What a Heavy-Metal-Associated Domain Asks of a Nanobody

Our target is a bacterial heavy-metal-associated domain-containing protein, and the stretch we work with may be only one domain of it. Domains of this family are small folds that typically bind metal ions through a pair of cysteines.

Target sequence: MMIQEKFLVGGMTCSACSAHVQKAVEEQAGVQSVSVNLLTNSMKVEFDQNAVSEKEIIAAVEQEGYSSFRQS

The binder is a nanobody, a single antibody domain that reaches its target mainly through three loops, CDR1, CDR2 and CDR3. Residues in both chains are numbered sequentially from the first one shown.

Starting binder sequence: EVQLVESGGGLVQPGGSLRLSCTTSTSVSSLVIVGWYRQAPGKQRELVASIFSNGITKYADSMKGRFTISRDNARNTVFLEMNNLTTEDTAVYYCNAIVRIERYLADQYWGQGTQVTVSS

The two are predicted to dock like this:
Amino acid sequence: MMIQEKFLVGGMTCSACSAHVQKAVEEQAGVQSVSVNLLTNSMKVEFDQNAVSEKEIIAAVEQEGYSSFRQS
Amino acid sequence: EVQLVESGGGLVQPGGSLRLSCTTSTSVSSLVIVGWYRQAPGKQRELVASIFSNGITKYADSMKGRFTISRDNARNTVFLEMNNLTTEDTAVYYCNAIVRIERYLADQYWGQGTQVTVSS
Repeated sequence: MMIQEKFLVGGMTCSACSAHVQKAVEEQAGVQSVSVNLLTNSMKVEFDQNAVSEKEIIAAVEQEGYSSFRQS
Repeated sequence: EVQLVESGGGLVQPGGSLRLSCTTSTSVSSLVIVGWYRQAPGKQRELVASIFSNGITKYADSMKGRFTISRDNARNTVFLEMNNLTTEDTAVYYCNAIVRIERYLADQYWGQGTQVTVSS
């Protein structure tokens, strides 16, 4: 089932940072789209929850050296 | 609920300095990242600097060497020291925090802002 969730991403200070995050999340199997917003410290991710979990998306961001959480 | 209160803004001459403060209303143990943003008249809000819970700091390229972010955990306060100010630094400065609620869940809070005006 395709869902869209918003995540907070901490530590992005420039466009190169946001590009690294976008690429890392897009490479996760089951992710259909990623929109990273540097101004609001967030990203919107459309993904198949049967193929990838919130935890896996967060882990991909953390491997790039940033913090991430599902936004409440 | 986390509240952020900015202070330290004001009027300063070009070449001058200001120190902004952002005080949180609660214990800082759950703060993941605190950042300073600014918005000049007619412009989009832009990131100035961030400080992480582990003490790492990051700065926007345009702030190179003029601004310093720091944190006093005992006072639940984050500072932005701004040096060698120009009229282009005139803006409302906002404090922002990402606060962890659970291991994988967080929320984001903004202060009301403090005005910085650089004018001769």

Where does the nanobody sit? The site combines strand residues of the target (L8, V9, G10, N41, S67, F69, R70, Q71), loop residues around G11 to T13, L39 to T40 and G65 to Y66, the end residue S72, and two helix residues, K55 and I58. It is a mixed surface: greasy at L8, V9, I58 and F69, bare at the glycines, positively charged at K55 and R70. In the starting design, CDR3 does much of the work. The binder's Y104 and A106 form backbone-to-backbone hydrogen bonds with the target's R70 and S72, I98 packs against L8 and F69, and Q108 hydrogen-bonds to N41 and to the backbone of T40. CDR1 adds V32 against F69, and CDR2 adds F52 and K58 against G11.

Whether a mutation strengthens, weakens or preserves binding is judged computationally here, and the structures are computed too; nothing was measured. Each step changes the best design so far, which we call the reference.

Begin in CDR2 of the binder. What happens if an aromatic ring is traded for a smaller, branched side chain, F52L? The mutant scores above the reference, so L52 is carried forward. The old F52 packs against the target's G11, while L52 makes only slight contact with S67. Elsewhere, the side chain of the binder's R45 gains a hydrogen bond to the backbone of L39. That bond may help, but the local contacts at position 52 do not explain the gain.

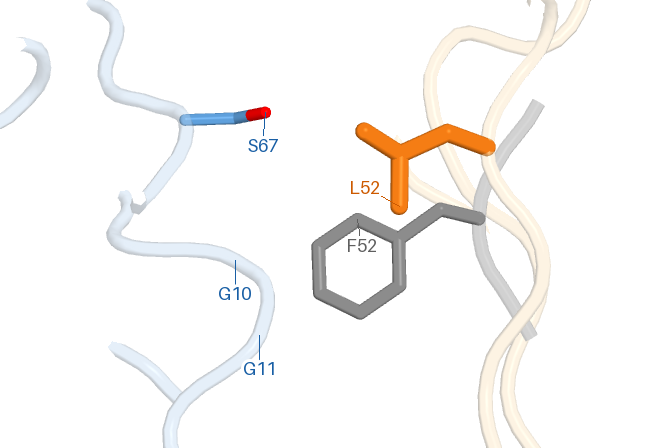
The binder's F52L mutation, with the old side chain in gray, the new one in orange and the target's G10, G11 and S67 in blue. Here and below, any dashes link polar atoms that lie close in one sampled model; only those that persist from model to model count as bonds in the text.

Now take two loops at once. What do I33P in CDR1 and I98F in CDR3 do together? The calculation favors the pair, and both mutations enter the reference. I33 makes slight contact with the target's G10 and G11, whereas P33 packs against S67. I98 rests on L8 and F69; F98 keeps both and adds V9, G10 and N41. K58 of the binder also gains packing on G11 and Y66. The larger, aromatic side chain at 98 plausibly covers more of this greasy patch, though the step cannot divide the credit between the two mutations.

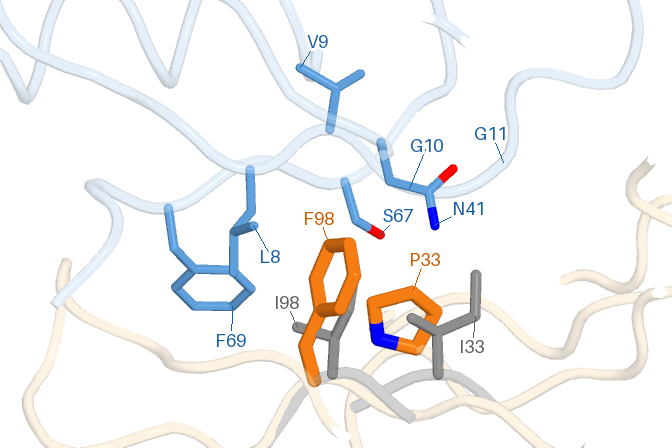
The binder's I33P + I98F, shown with the target's L8, V9, G10, G11, N41, S67 and F69.

How much does the character of position 98 matter? Suppose the ring gives way to a negative charge, F98D. The mutant scores far below the reference, which stays as it was. F98 touches five target residues, L8, V9, G10, N41 and F69; D98 keeps only L8. A likely reason is that a small, charged side chain is a poor partner for nonpolar neighbors.

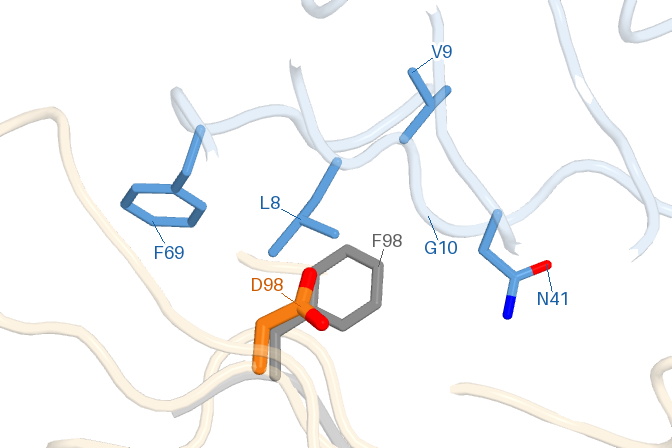
The binder's F98D mutation beside the target's L8, V9, G10, N41 and F69.

Can the binder add bulk near the end of CDR3 while changing CDR2 as well, with Y59D + A106W? This pair is expected to reduce affinity severely, and it is set aside. In the reference, Y59 only grazes the target's T13, but A106 packs against F69 and shares backbone hydrogen bonds with R70 and S72. For the mutant, the model finds no placement it can trust, so there are no new contacts to read. Tryptophan is far larger than alanine and may not fit at 106, but the two mutations are not separated.

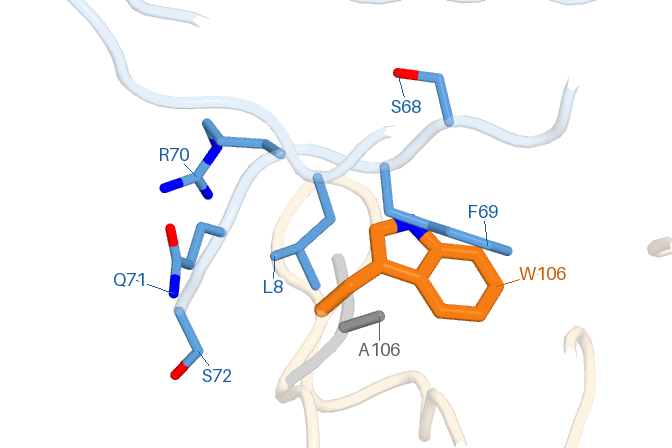
The binder's A106W, laid onto the earlier design's pose, with the target's L8, S68, F69, R70, Q71 and S72.

Would a different pair of nonpolar and aromatic side chains suit CDR3, F98L + A106Y? The calculation strongly disfavors it, and the reference holds. The starting contacts are the ones we have met: F98 across L8, V9, G10, N41 and F69, and A106 on F69 with its backbone bonds. The mutant again has no reliable modelled pose. One change removes a ring and the other adds one where a small residue sat; either could do the harm.

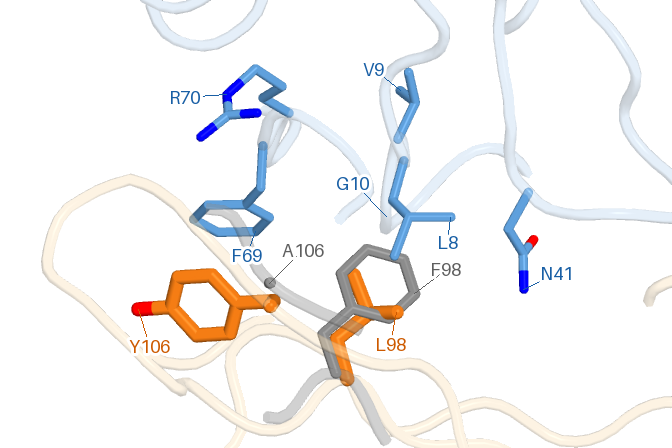
The binder's F98L + A106Y near the target's L8, V9, G10, N41, F69 and R70.

What if both greasy contacts become isoleucine, V32I in CDR1 and F98I in CDR3? The double mutant scores below the reference, by a clear but not extreme margin, and is not kept. V32 packs against the target's F69, while I32 makes only slight contact with it. I98 holds on to L8 and F69 but gives up V9, G10 and N41. The narrower reach of isoleucine at 98 may contribute, though V32I changes at the same time.

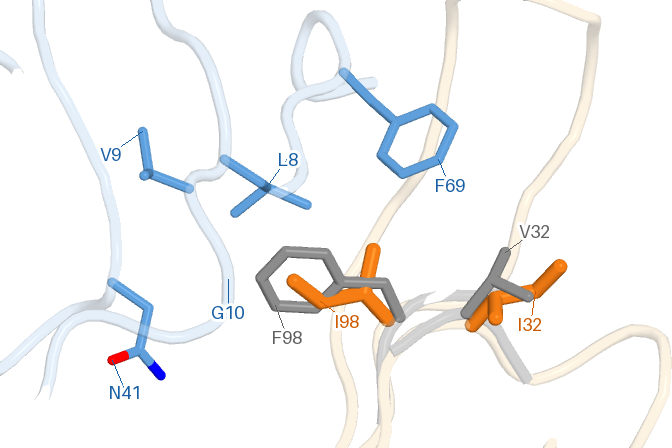
The binder's V32I + F98I with the target's L8, V9, G10, N41 and F69.

Can new polar groups make up for a lost ring? Try three mutations: P33E, L52Y and F98M. The trio falls far below the reference and is dropped. E33 does gain side-chain hydrogen bonds to the target's S67 and to the backbone of G11, and it packs on G10, where P33 had packed on S67. K58 of the binder also bonds to the backbone of G11, but loses its packing on Y66. Y52 has only slight contacts, as L52 did, and M98 keeps just L8 and G10 of F98's five partners. The added polar contacts evidently do not rescue the combination, and which mutation costs most is unresolved.

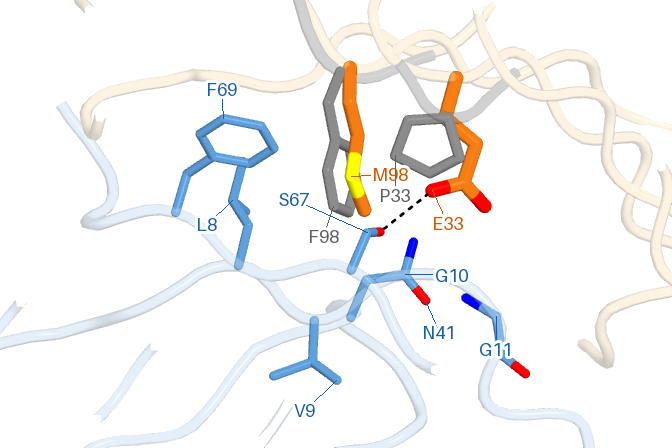
The binder's P33E + F98M with the target's L8, V9, G10, G11, N41, S67 and F69.

What if all three loops change, with P33V, L52F and Y104L? The trio scores above the reference and becomes the new one, carrying V33, F52 and L104. V33 touches the target's G10 and S67 only slightly, where P33 packed on S67. F52, the residue the binder started with, now packs against G10, G11, Y66 and S67, far more than L52 managed. L104 keeps the contacts of Y104: packing on K55 and I58, and a backbone-to-backbone hydrogen bond with R70. The framework residue L47 gains M12, while F98 and R100 lose F69. The broader contact at 52 is a plausible source of the gain, but the three mutations share it.

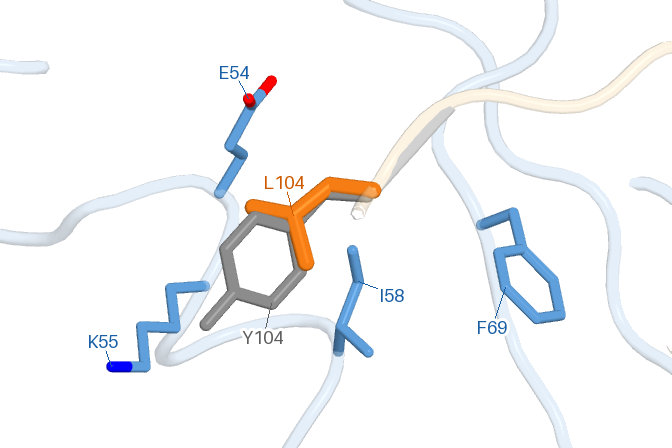
The binder's Y104L mutation near the target's E54, K55, I58 and F69.

Back to position 98, this time alone: does isoleucine serve in the new reference, F98I? It is expected to reduce affinity greatly, so F98 stays. F98 now packs on the target's L8, V9, G10 and N41; I98 keeps only L8. R100 of the binder gains F69, but L47 loses M12 and F52 loses Y66. With no other mutation present, the drop belongs to this one, and the smaller, ring-free side chain is a reasonable explanation.

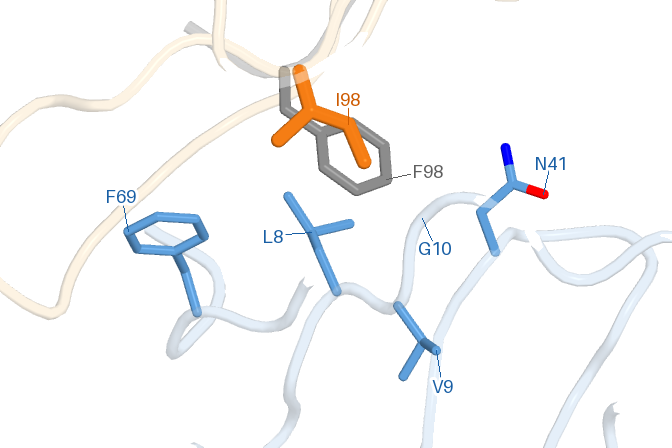
The binder's F98I mutation with the target's L8, V9, G10, N41 and F69.

If a negative charge has been tried at 98, what about a positive one, F98K? The calculation rejects it by a wide margin, and the reference is unchanged. No dependable pose emerges, so F98's four contacts have no counterpart to compare. Lysine's charge is probably unwelcome beside the target's L8 and V9.

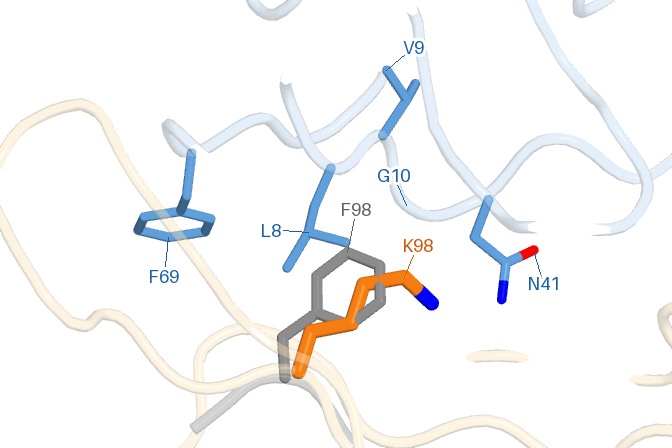
The binder's F98K, laid onto the earlier design's pose, with the target's L8, V9, G10, N41 and F69.

What if one CDR3 position goes back to its original tyrosine while its neighbor but one loses its side chain, L104Y + A106G? The pair scores far below the reference and is discarded. L104 packs on the target's K55 and I58, and A106 on F69, with backbone hydrogen bonds from both. The model cannot place the mutant with confidence. Glycine is more flexible and has no side chain to set against F69, which may matter, but L104Y could be equally to blame.

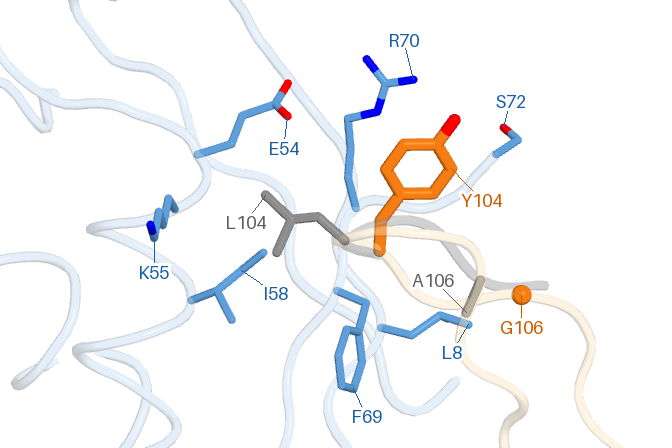
The binder's L104Y + A106G near the target's L8, E54, K55, I58, F69, R70 and S72.

Is any aromatic ring enough at 98? F98H keeps a ring but makes it polar. The mutant is strongly disfavored, and F98 remains. H98 still packs on the target's L8 and V9, but G10 and N41 are gone, as are L47's contact with M12 and K58's with Y66. Histidine's smaller, more polar ring is probably a weaker match for this patch.

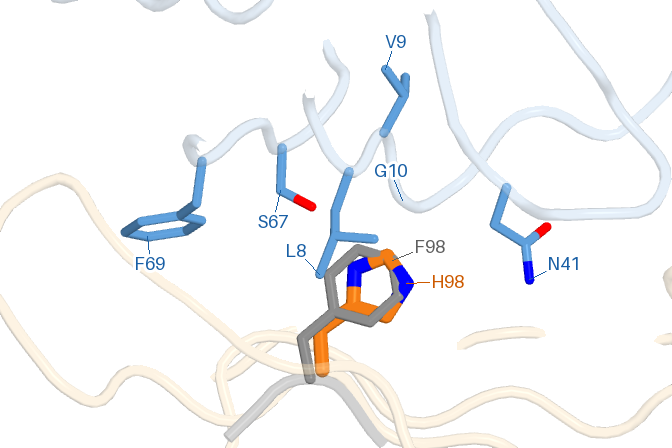
The binder's F98H mutation with the target's L8, V9, G10, N41, S67 and F69.

Would a ring at 104 improve on leucine, L104F? It scores far below the reference and goes no further. Yet F104 repeats L104's contacts exactly: packing on the target's K55 and I58, and the backbone bond with R70. The one recorded loss is L47's contact with M12. So the contacts do not account for the size of the drop; the ring's greater bulk may be harder to fit.

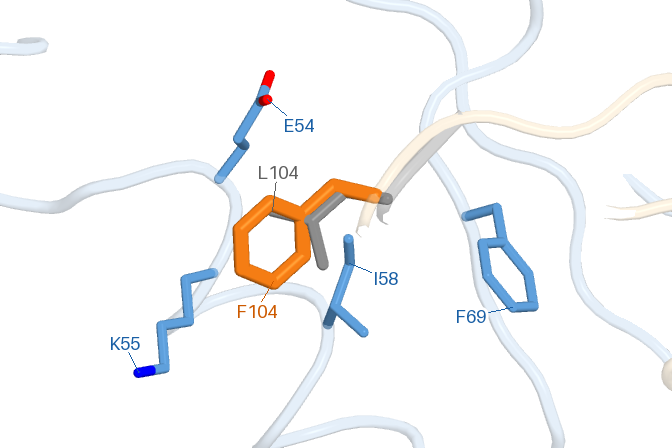
The binder's L104F mutation with the target's E54, K55, I58 and F69.

Can CDR1 and CDR2 both be trimmed, V33A + F52M? The pair scores below the reference, clearly though not drastically, and is not adopted. A33 keeps a slight touch on the target's S67 but loses G10. M52 packs only on S67, where F52 also covers G10, G11 and Y66. Lost contact area is the likely cause, most visibly at 52, though the mutations came together.

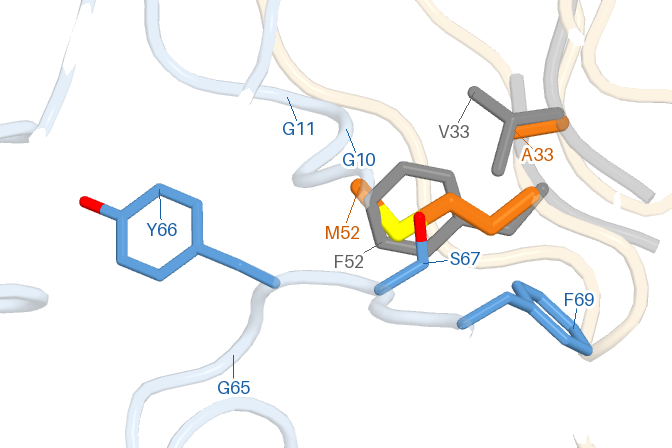
The binder's V33A + F52M with the target's G10, G11, G65, Y66, S67 and F69.

What if two greasy CDR3 positions turn polar, F98T + L104K? Affinity is expected to fall steeply, and the reference stands. No trustworthy pose remains to compare with F98's packing on L8, V9, G10 and N41, or L104's on K55 and I58. Placing a lysine near the target's K55 invites repulsion between like charges, but F98T may do as much damage.

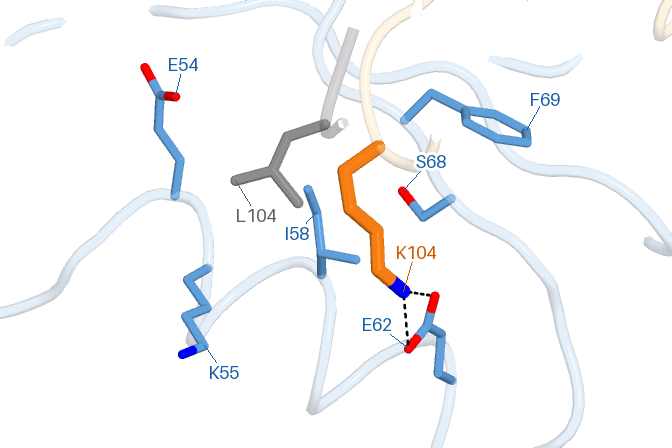
The binder's L104K mutation with the target's E54, K55, I58, E62, S68 and F69.

Does a residue with little contact matter? N96T, at the start of CDR3, puts the question. The mutant falls far below the reference, and N96 is kept. N96 makes only slight contact with the target's N41, and the mutant has no reliable pose. So small a contact cannot explain so large a loss; perhaps asparagine helps the loop hold its shape, but nothing here shows it.

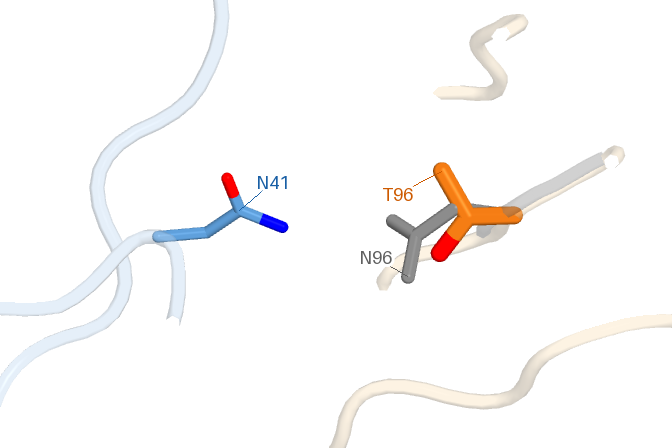
The binder's N96T, laid onto the earlier design's pose, with the target's N41.

Now three modest-looking changes: V32L, K58N and D107E. Do they add up to something useful? The calculation disfavors them heavily, and none is retained. L32 still packs on the target's F69. The side chain of N58 bonds to the backbone of G11, where that of K58 bonded to the backbone of G65 and packed on Y66. E107 gains hydrogen bonds to Q71 and S72, while D107 only packed on S72. F98 regains F69, A60 gains T13 and L105 gains Q71, but L47 loses M12 and F52 loses Y66. Several gains sit beside a large predicted loss, so the contacts do not settle the matter.

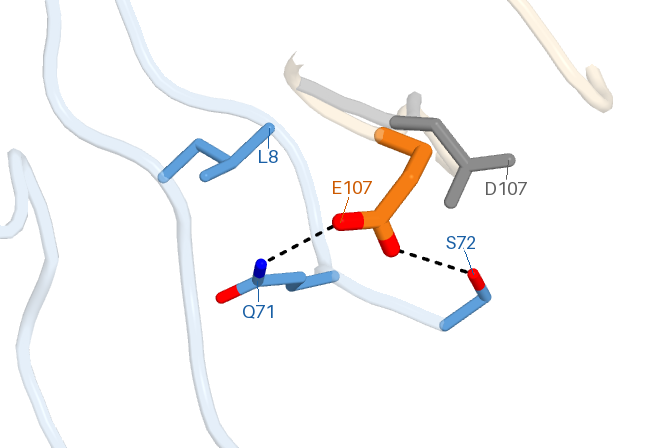
The binder's D107E mutation with the target's L8, Q71 and S72.

Can methionine hold position 98 if a residue further along CDR3 becomes aromatic, F98M + L105Y? The pair scores far below the reference, which is left in place. M98 packs on the same four target residues as F98, and Y105 keeps R70 and S72 while adding a hydrogen bond to R70. R100 gains F69, but L104 loses its packing on K55. Matching contacts do not guarantee a matching score; methionine lacks the flat ring of phenylalanine, which may be part of the difference.

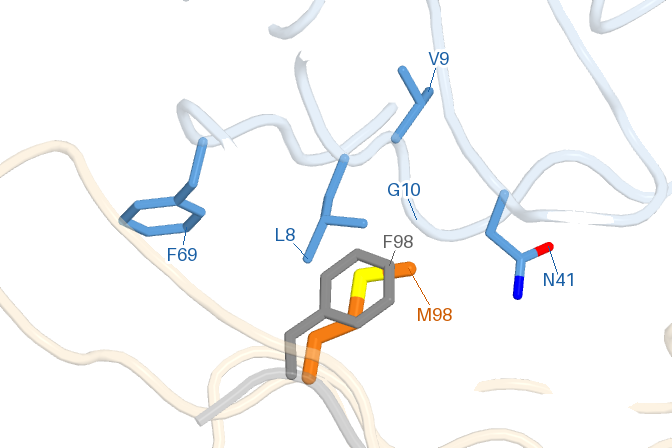
The binder's F98M mutation with the target's L8, V9, G10, N41 and F69.

The best design overall is therefore the one carrying V33, F52, F98 and L104. It differs from the start by I33V, I98F and Y104L, since position 52 returned to phenylalanine, and it is predicted to bind far better than the start.

Final binder sequence: EVQLVESGGGLVQPGGSLRLSCTTSTSVSSLVVVGWYRQAPGKQRELVASIFSNGITKYADSMKGRFTISRDNARNTVFLEMNNLTTEDTAVYYCNAFVRIERLLADQYWGQGTQVTVSS

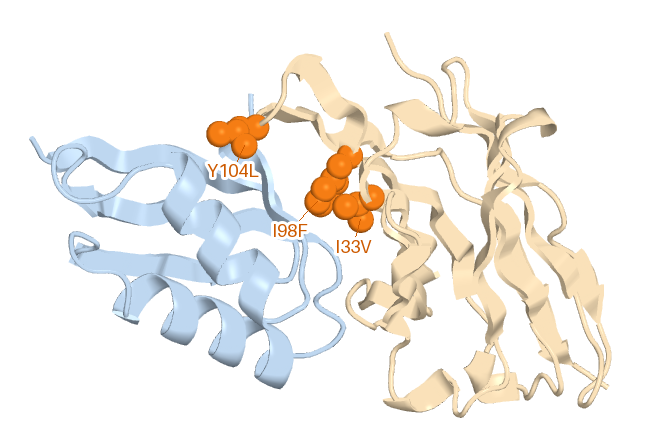
The final complex, with the target in pale blue, the binder in pale orange and the side chains that differ from the start as orange spheres.

So what does this target want from a binder, as far as the predictions can tell? Above all, they favor phenylalanine at position 98, over L8, V9, G10 and N41. Aspartate, lysine, histidine and isoleucine each score far lower there when tested alone, while leucine, methionine and threonine do so only in company. The pattern points to a side chain that is large, nonpolar and aromatic all at once.

At 104, beside K55 and I58, leucine is favored. Phenylalanine alone scores far lower, and tyrosine and lysine appear in disfavored pairs, so a ring or a positive charge looks risky there. At 106, against F69, small alanine is the cautious choice: tryptophan, tyrosine and glycine all appear in disfavored pairs, though none was tested alone. N96 is also best left alone, for reasons the contacts do not reveal.

In CDR2, phenylalanine at 52 offers broad contact with G10, G11, Y66 and S67. Leucine was also accepted in an earlier background, while tyrosine and methionine appear only in disfavored combinations. Position 33 accepts proline or valine within favorable combinations; glutamate and alanine have only been seen in unfavorable ones.

The general caution is to avoid charge in the greasy patch, and not to count hydrogen bonds as proof of improvement, since some designs gain them and still score far lower. These are computed preferences, and only an experiment can say whether the final nanobody binds.